# Mutating a helical minibinder against an archease domain

The binder covered a surface formed by one face of a target helix and the neighboring strands and loops, mixing aromatic and other nonpolar side chains with charged ones. The target was an archease domain-containing protein from the Parcubacteria group, and the 73-residue binder met it with two helices. All structures and effects described here were computed predictions for the interface, not measurements.

Target sequence: MKDGYDITEGVRGFRLRVWGRDERELFSRALLGLAAVMRPDVAPSSGKAVRVRVHIRGDNWAETLLNFLRHAAFECEMQGAVFSAMDIIELGPNEIECELVGKTVERFEEEIDHIHCLSEGIRKTPERLEVELRAAVL

Starting binder: DLDEFLKILNQLADEMYTLFRKLFRKARKGGNKPAIELIKKLYKESLNELFELFTELFEERDFRRRFDRRRRR

Predicted structure:
């Protein structure tokens, strides 16, 4: 509840439930949850700061989120870093432009293989937006 | 059909992530630094081109939907 995501270990992967009051919070907390799957004990001072500008597009809010997370996971591998935060430049149902903010790491605890949406897209309740994802790991 | 093309492009994007991640991991395992850098460059260029095509098709779909809505009302 306080962190805006919940991680549950599942069959060959992790279930990542994410919530936020709006899409900005949802995307930010999804990124944070993904980072926690990859390296749950990242120490803030142990690596070098890394920033990477990204621009991701999709067919709708849920597909844009999935494309974003897939790219962010791959960017972590390409940079040897964990990106747990971002500065959002543009966000809409068909795009996110941002600067990913992270730190280099020596290794990942988990490497992401696939990310799927388990829910039927992003769900809206009176209190919040929610999405349920599965992060399959290697 | 434009909606079908967009559906195929979503599938292609997912397959591109998968393919380039596999290529990257093989190059990393082999310690091939020039290949690693080339794969990163090609992935980002290809993804950008694919997503620019998304943008063009969204604009075409929006135009057709407004046109069709007018005729069907």
């Amino acid at each position: 509840m306080k962190d805006g995501y919940d991680i549950t270990e599942g069959v060959r992967g992790f279930r990542l439930r994410v919530w936020g009051r709006d899409e900005r919070e949802l995307f930010s907390r999804a990124l944070l949850g993904l980072a926690a799957v990859m390296r749950p004990d990242v120490a803030p001072s142990s690596g070098k700061a890394v920033r990477v500008r990204v621009h991701i597009r999709g067919d709708n809010w849920a597909e844009t989120l999935l494309n974003f997370l897939r790219h962010a996971a791959f960017e972590c591998e390409m940079q040897g870093a964990v990106f747990s935060a971002m500065d959002i430049i543009e966000l809409g149902p068909n795009e996110i432009e941002c600067e990913l903010v992270g730190k280099t790491v020596e290794r990942f605890e988990e490497e992401i293989d696939h990310i799927h949406c388990l829910s039927e897209g992003i769900r809206k309740t009176p209190e919040r937006l929610e999405v349920e994802l599965r992060a399959a790991v290697l | 059909d434009l909606d079908e093309f967009l559906k195929i492009l979503n599938q292609l994007a997912d397959e591109m992530y998968t393919l380039f991640r596999k290529l990257f991991r093989k190059a990393r395992k082999g310690g091939n630094k020039p290949a690693i850098e080339l794969i990163k460059k090609l992935y980002k260029e290809s993804l950008n081109e694919l997503f620019e095509l998304f943008t063009e098709l969204f604009e075409e779909r929006d135009f057709r939907r407004r046109f069709d809505r007018r005729r069907r009302r």

Each step mutated the running best, initially the starting binder, and was compared with it. Mutations always refer to the binder.

## Step 1: K40T and Y43Q

K40T and Y43Q, in helix 2, sharply reduced predicted binding. Binder Lys40 had hydrogen-bonded to the target's Met78 backbone, while Tyr43 had hydrogen-bonded to target His71 and rested against Phe74 and Met78. The variant could not be placed reliably, perhaps because glutamine lacks a ring to cover this patch.

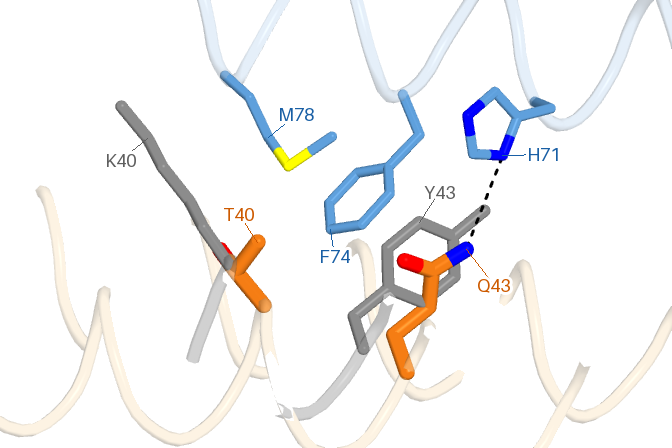
Y43Q and K40T near target His71, Phe74 and Met78, with old side chains gray, new ones orange and target residues blue. Dashes in these pictures mark polar contacts in a single prediction; only those that persist from model to model count as bonds in the text.

## Step 2: Y17K and R21K

With Y17K and R21K in helix 1, the design was far less likely to bind, by the model. Binder Tyr17 had lain against target Arg70, and Arg21 had touched target Phe74 and hydrogen-bonded to the Ile112 and Asp113 backbone. No dependable pose emerged; a lysine beside Arg70 may have introduced repulsion.

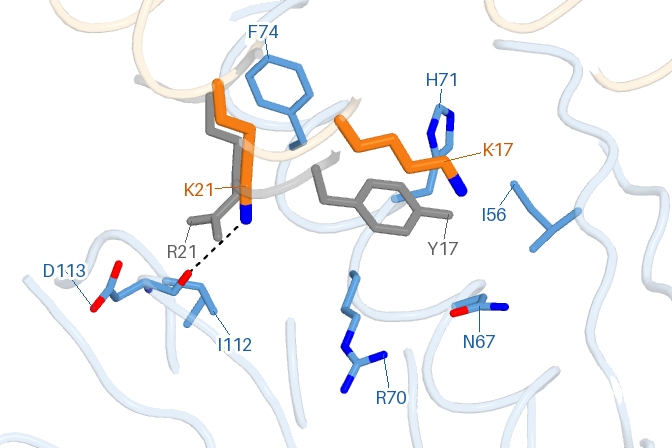
R21K and Y17K with target Arg70, Phe74, Ile112 and Asp113.

## Step 3: F24H and E52D

F24H in helix 1 and E52D in helix 2 were expected to hurt. Histidine kept the phenylalanine's contacts with target Phe74 and Met78 but lost Glu77. Position 52 made no consistent contact either way, so the smaller, more polar ring was the likelier cause.

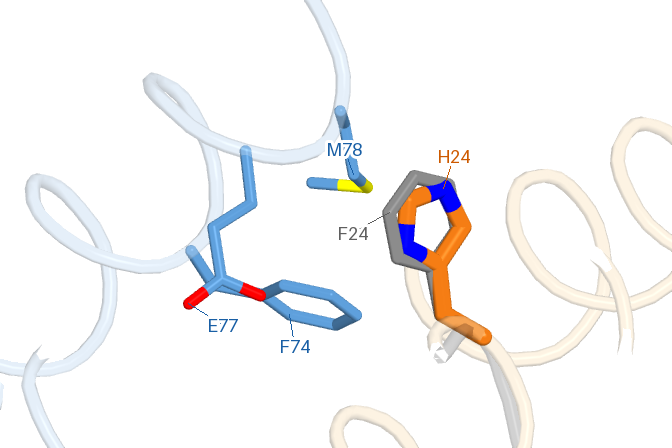
F24H beside target Phe74, Glu77 and Met78.

## Step 4: R21I and F24V

Predicted affinity was much lower with R21I and F24V, and the binder's placement became uncertain. Both original helix 1 residues had touched target Phe74. Short, branched replacements may have covered it poorly, and they also favor helices less.

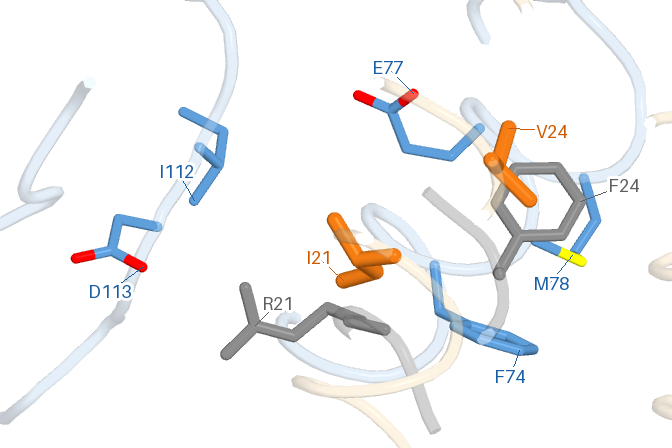
R21I and F24V near target Phe74, Glu77, Met78, Ile112 and Asp113.

## Step 5: K40V and R61N

K40V and R61N, in helix 2, left predicted binding essentially unchanged. Valine still touched target Met78 without lysine's hydrogen bond, and asparagine gave up the salt bridge to target Asp59. Both bonds appeared dispensable, although new contacts, including binder Asn10 to Asp59, may have compensated. The running best was kept.

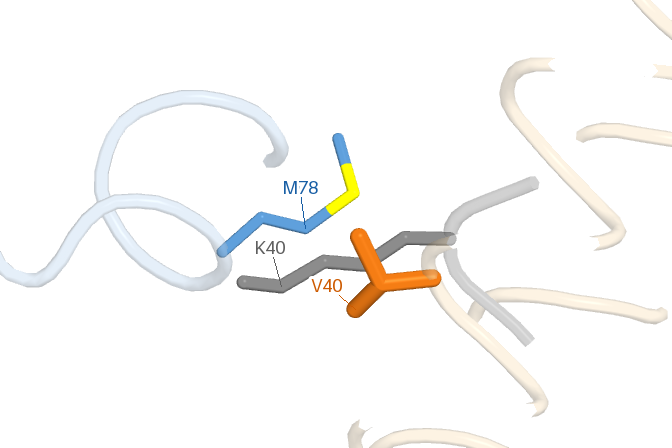
K40V beside target Met78.

## Step 6: Y43T and F51D

Y43T with F51D was predicted to impair binding. Binder Thr43 retained Met78 but lost target His71 and Phe74. Binder Phe51 had lain against target Ile56, Arg57 and Asn67; aspartate instead touched His55 and formed a salt bridge with Arg57. That charge pair apparently could not replace the lost aromatic surface of helix 2.

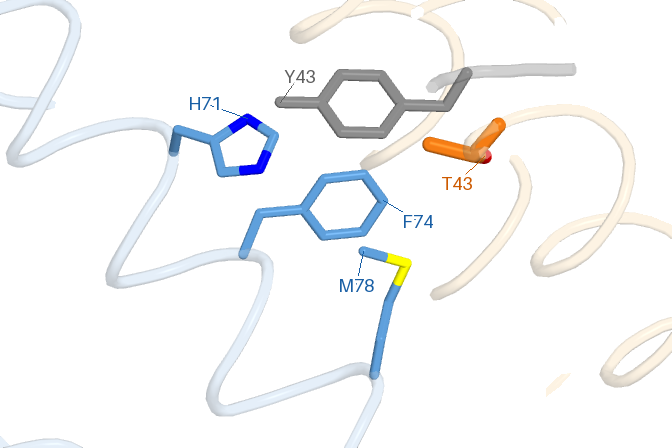
Y43T with target His71, Phe74 and Met78.

## Step 7: R25K and F58Y

R25K in helix 1 and F58Y in helix 2 lowered predicted affinity. Lysine kept the salt bridge to target Glu77 and added Glu111, but lost Leu138 and the hydrogen bond to the Ile112 backbone. Tyrosine kept target Asn94 but left Gly58 and Asp59. Either loss could have been responsible.

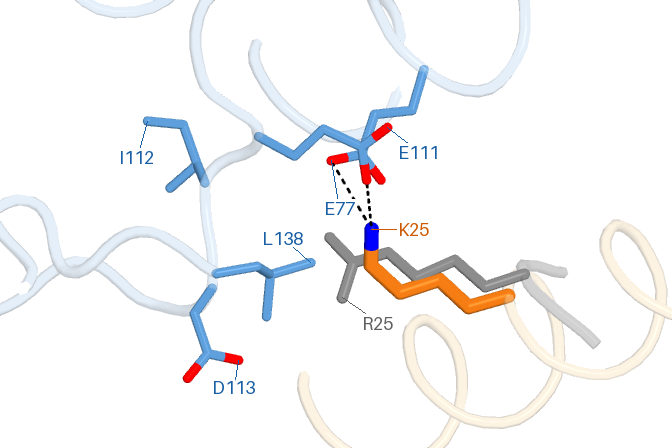
R25K among target Glu77, Glu111, Ile112 and Leu138.

## Step 8: L6K and F54Y

L6K and F54Y improved predicted binding. In helix 1, lysine settled against target Asp59, which leucine had only grazed. In helix 2, tyrosine lay against target Arg57 and Gly58, where phenylalanine had made no lasting contact; its hydroxyl may suit this polar edge. This variant became the running best.

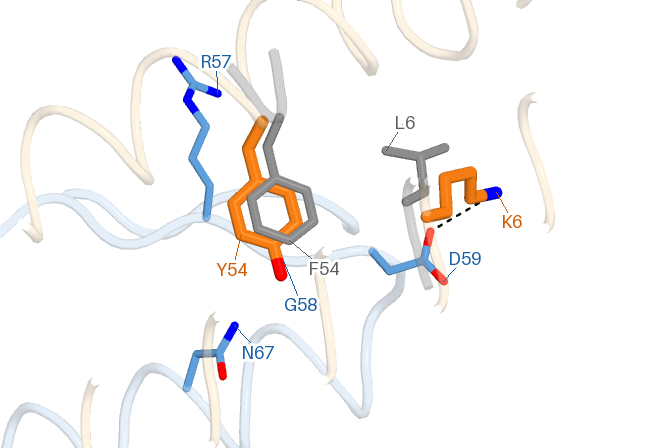
F54Y and L6K near target Arg57, Gly58, Asp59 and Asn67.

## Step 9: K6N and R66Y

K6N and R66Y made the design less likely to bind, by the model. The shorter asparagine hardly reached target Asp59, and position 66 in helix 2 stayed off the interface. The binder shifted, separating its Asp14 from close contact with target Arg70 and its Tyr54 from Gly58. The contacts did not reveal why it moved.

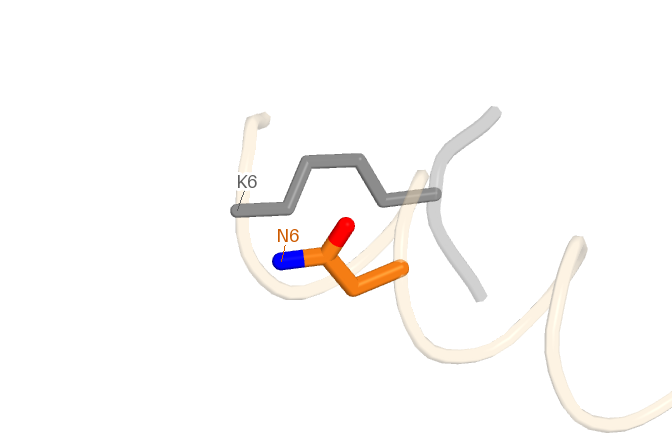
K6N, with the old binder laid onto the new pose and no target residue near enough to draw.

## Step 10: A13H and R28G

The helix 1 pair A13H and R28G was expected to hurt. Histidine gained a hydrogen bond to target Asn67, which alanine had scarcely touched, but glycine removed the salt bridge to target Glu111. Glycine may also have loosened the helix, and binder Asn10 lost its bond to target Asp59.

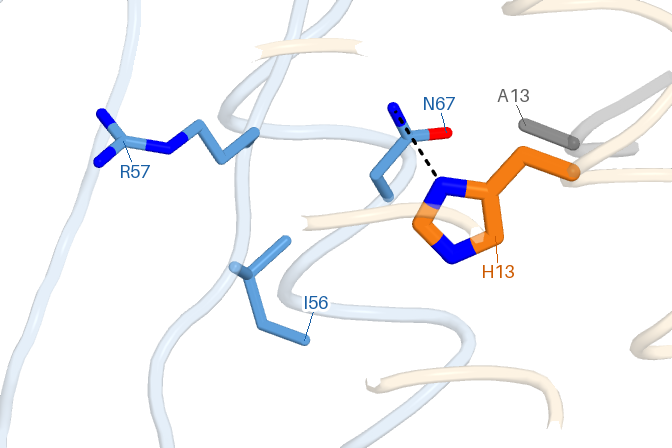
A13H near target Ile56, Arg57 and Asn67.

## Step 11: F24M and L47E

Predicted binding fell steeply with F24M and L47E, and the pose moved. Methionine kept only Met78, losing target Phe74 and Glu77. In helix 2, leucine's contact with target Ile56 gave way to a glutamate that hydrogen-bonded to His71 but sat near Glu75. Lost nonpolar contact and charge repulsion probably both contributed.

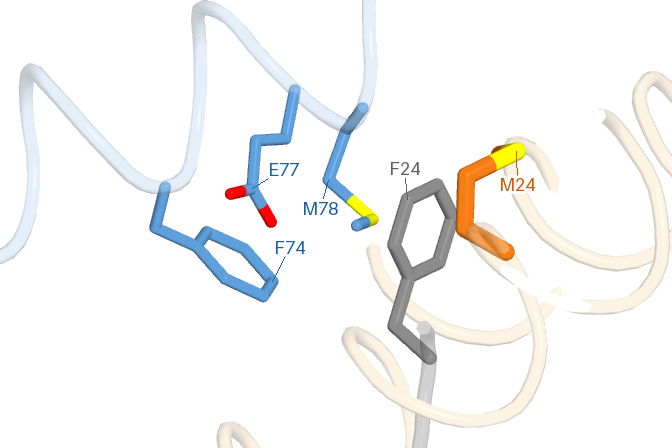
F24M beside target Phe74, Glu77 and Met78.

## Step 12: R21M and Y54N

R21M with Y54N was predicted to impair binding severely, and no trustworthy pose resulted. Methionine could not supply arginine's hydrogen bond to the target's Asp113 backbone, and asparagine removed the ring that had covered target Arg57 and Gly58. Their effects could not be separated.

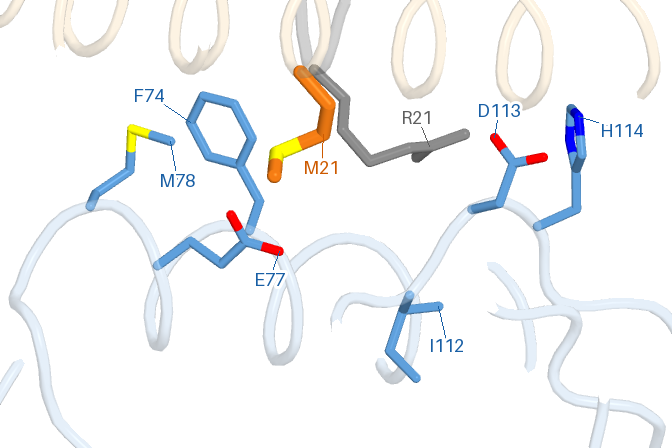
R21M near target Phe74, Ile112, Asp113 and His114.

## Step 13: K6L and R21S

K6L and R21S raised predicted affinity, and both were carried forward. The restored leucine touched target Asp59, as lysine had. Serine gave up the Asp113 backbone bond and sat against target Phe74. That bond was evidently not essential, and a small residue may have let helix 1 seat more comfortably.

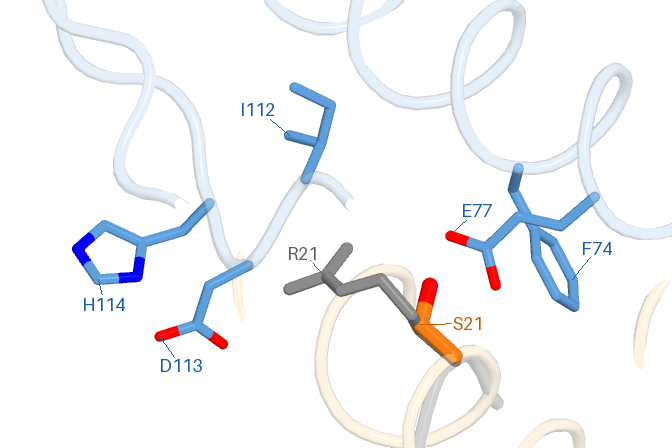
R21S near target Phe74, Ile112, Asp113 and His114.

## Step 14: R25K and F51M

R25K and F51M made no appreciable difference to predicted binding and were not kept. This time lysine preserved arginine's contacts with target Glu77, Ile112 and Leu138. Methionine stayed against target Ile56 and Arg57, losing His55. Lysine's tolerance here pointed toward F58Y as the problem in step 7, although the background differed.

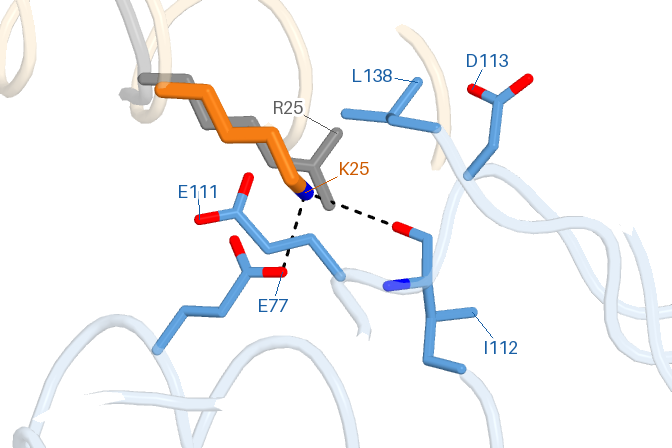
R25K with target Glu77, Glu111, Ile112 and Leu138.

## Step 15: L6P and D14E

L6P and D14E, both in helix 1, were expected to help. Proline only brushed target Asp59. Glutamate kept aspartate's salt bridge to target Arg70 and, being longer, also hydrogen-bonded to His116. That reach plausibly explained the gain, though neither mutation was tested alone. Both entered the running best.

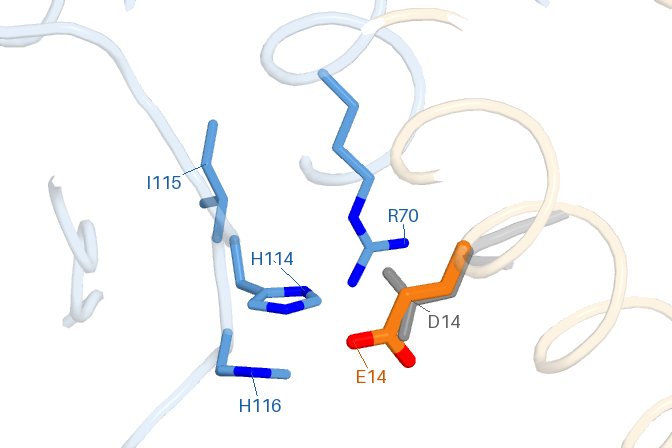
D14E near target Arg70, His114 and His116.

## Step 16: T18E and K44Y

Predicted affinity held about level with T18E and K44Y. In helix 1, glutamate still touched target His114 but lost threonine's hydrogen bond. In helix 2, tyrosine reached target Glu75 and Met78, where lysine had no stable contact. Gain and loss may have cancelled, and the running best stood.

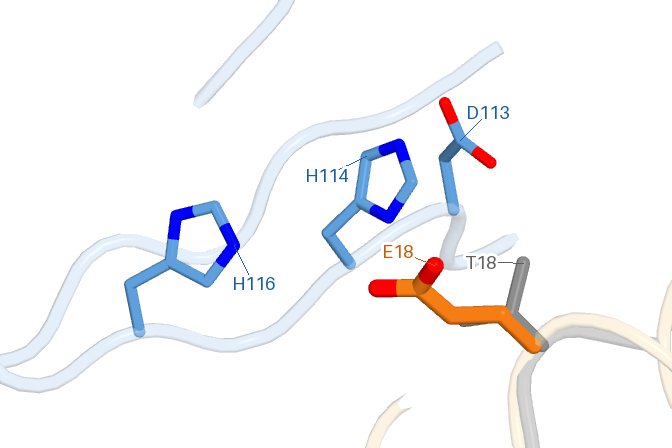
T18E near target Asp113, His114 and His116.

## Step 17: F20Y and K40A

F20Y and K40A reduced predicted binding. Tyrosine in helix 1 met target Phe74 just as phenylalanine had, whereas alanine nearly lost contact with target Met78. Since valine had been tolerated at position 40, that site seemed to need some bulk more than charge.

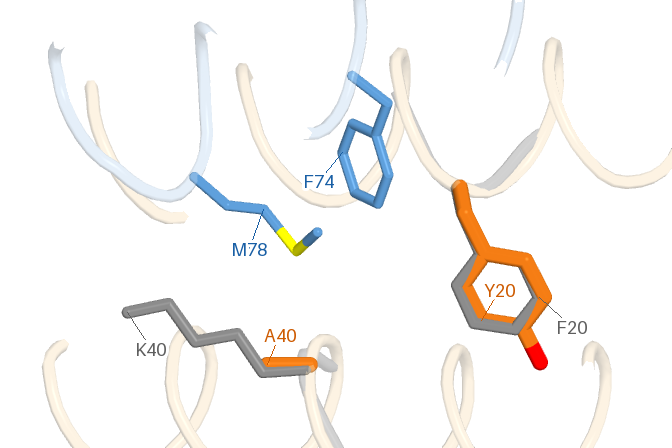
F20Y and K40A with target Phe74 and Met78.

## Step 18: F20Y and F51M

With F20Y and F51M, the design was about as likely to bind, by the model, and was not adopted. Tyrosine again touched target Phe74, and methionine exchanged target His55 for Ile56 while keeping Arg57. This supported K40A as the main cause of the preceding loss.

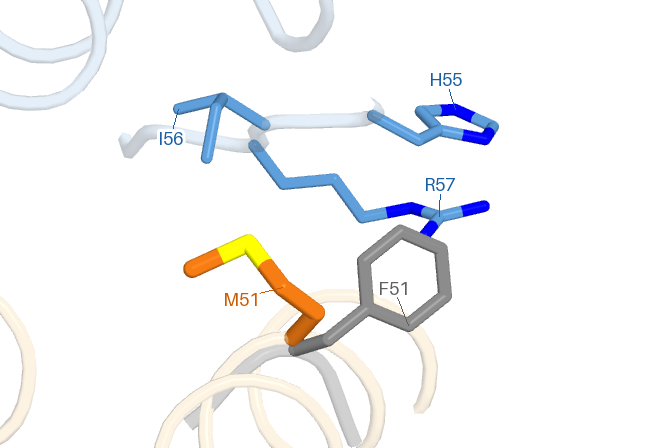
F51M against target His55, Ile56 and Arg57.

## Step 19: Y43R and R61K

Y43R and R61K were expected to hurt greatly, and the binder could not be positioned with confidence. Arginine replaced the ring spanning target His71, Phe74 and Met78, and lysine replaced the partner of target Asp59. Because losing that salt bridge had been tolerated in step 5, Y43R was the likelier cause.

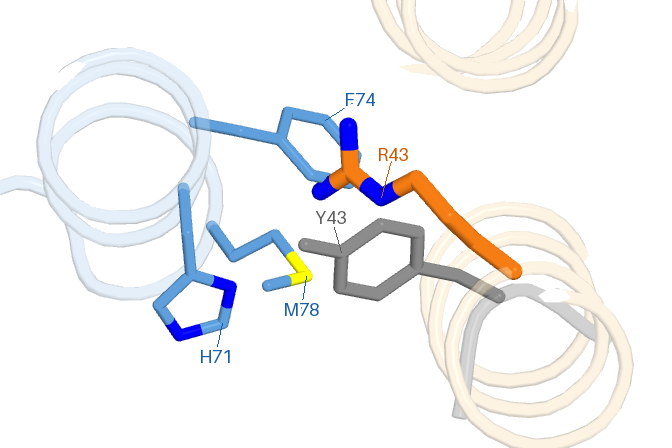
Y43R near target His71, Phe74 and Met78, with the variant laid onto the earlier design's pose.

## The final design

The best design came from step 15 and carried L6P, D14E, R21S and F54Y. Its predicted binding was far better than the starting binder's, with a confidently modelled interface.

Final binder: DLDEFPKILNQLAEEMYTLFSKLFRKARKGGNKPAIELIKKLYKESLNELFELYTELFEERDFRRRFDRRRRR

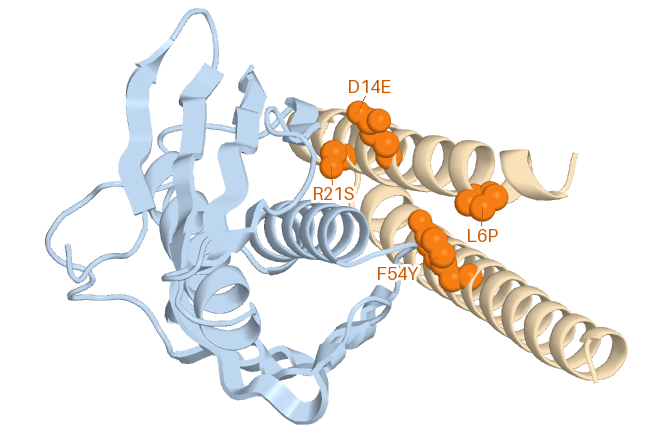
The final complex, with the target pale blue, the binder pale orange and side chains that differ from the start as orange spheres.

## What the target wants from a binder

Although mutations always came in pairs, the predictions consistently favored aromatic cover over target His71, Phe74 and Met78, supplied by binder Phe24, Tyr43 and either phenylalanine or tyrosine at 20. Position 40 appeared to need more than alanine. Along target residues 55 to 59, they favored binder Leu47, phenylalanine or methionine at 51, Tyr54 and Phe58.

Around this core, the predictions favored Tyr17 against target Arg70, glutamate at 14 reaching Arg70 and His116, serine at 21, and a positive residue at 25 facing Glu77 and Glu111. They disfavored variants that replaced the rings at 17, 24, 43 or 54, put acids at 47 or 51, or placed glycine at 28. New polar contacts did not appear to repay lost nonpolar surface.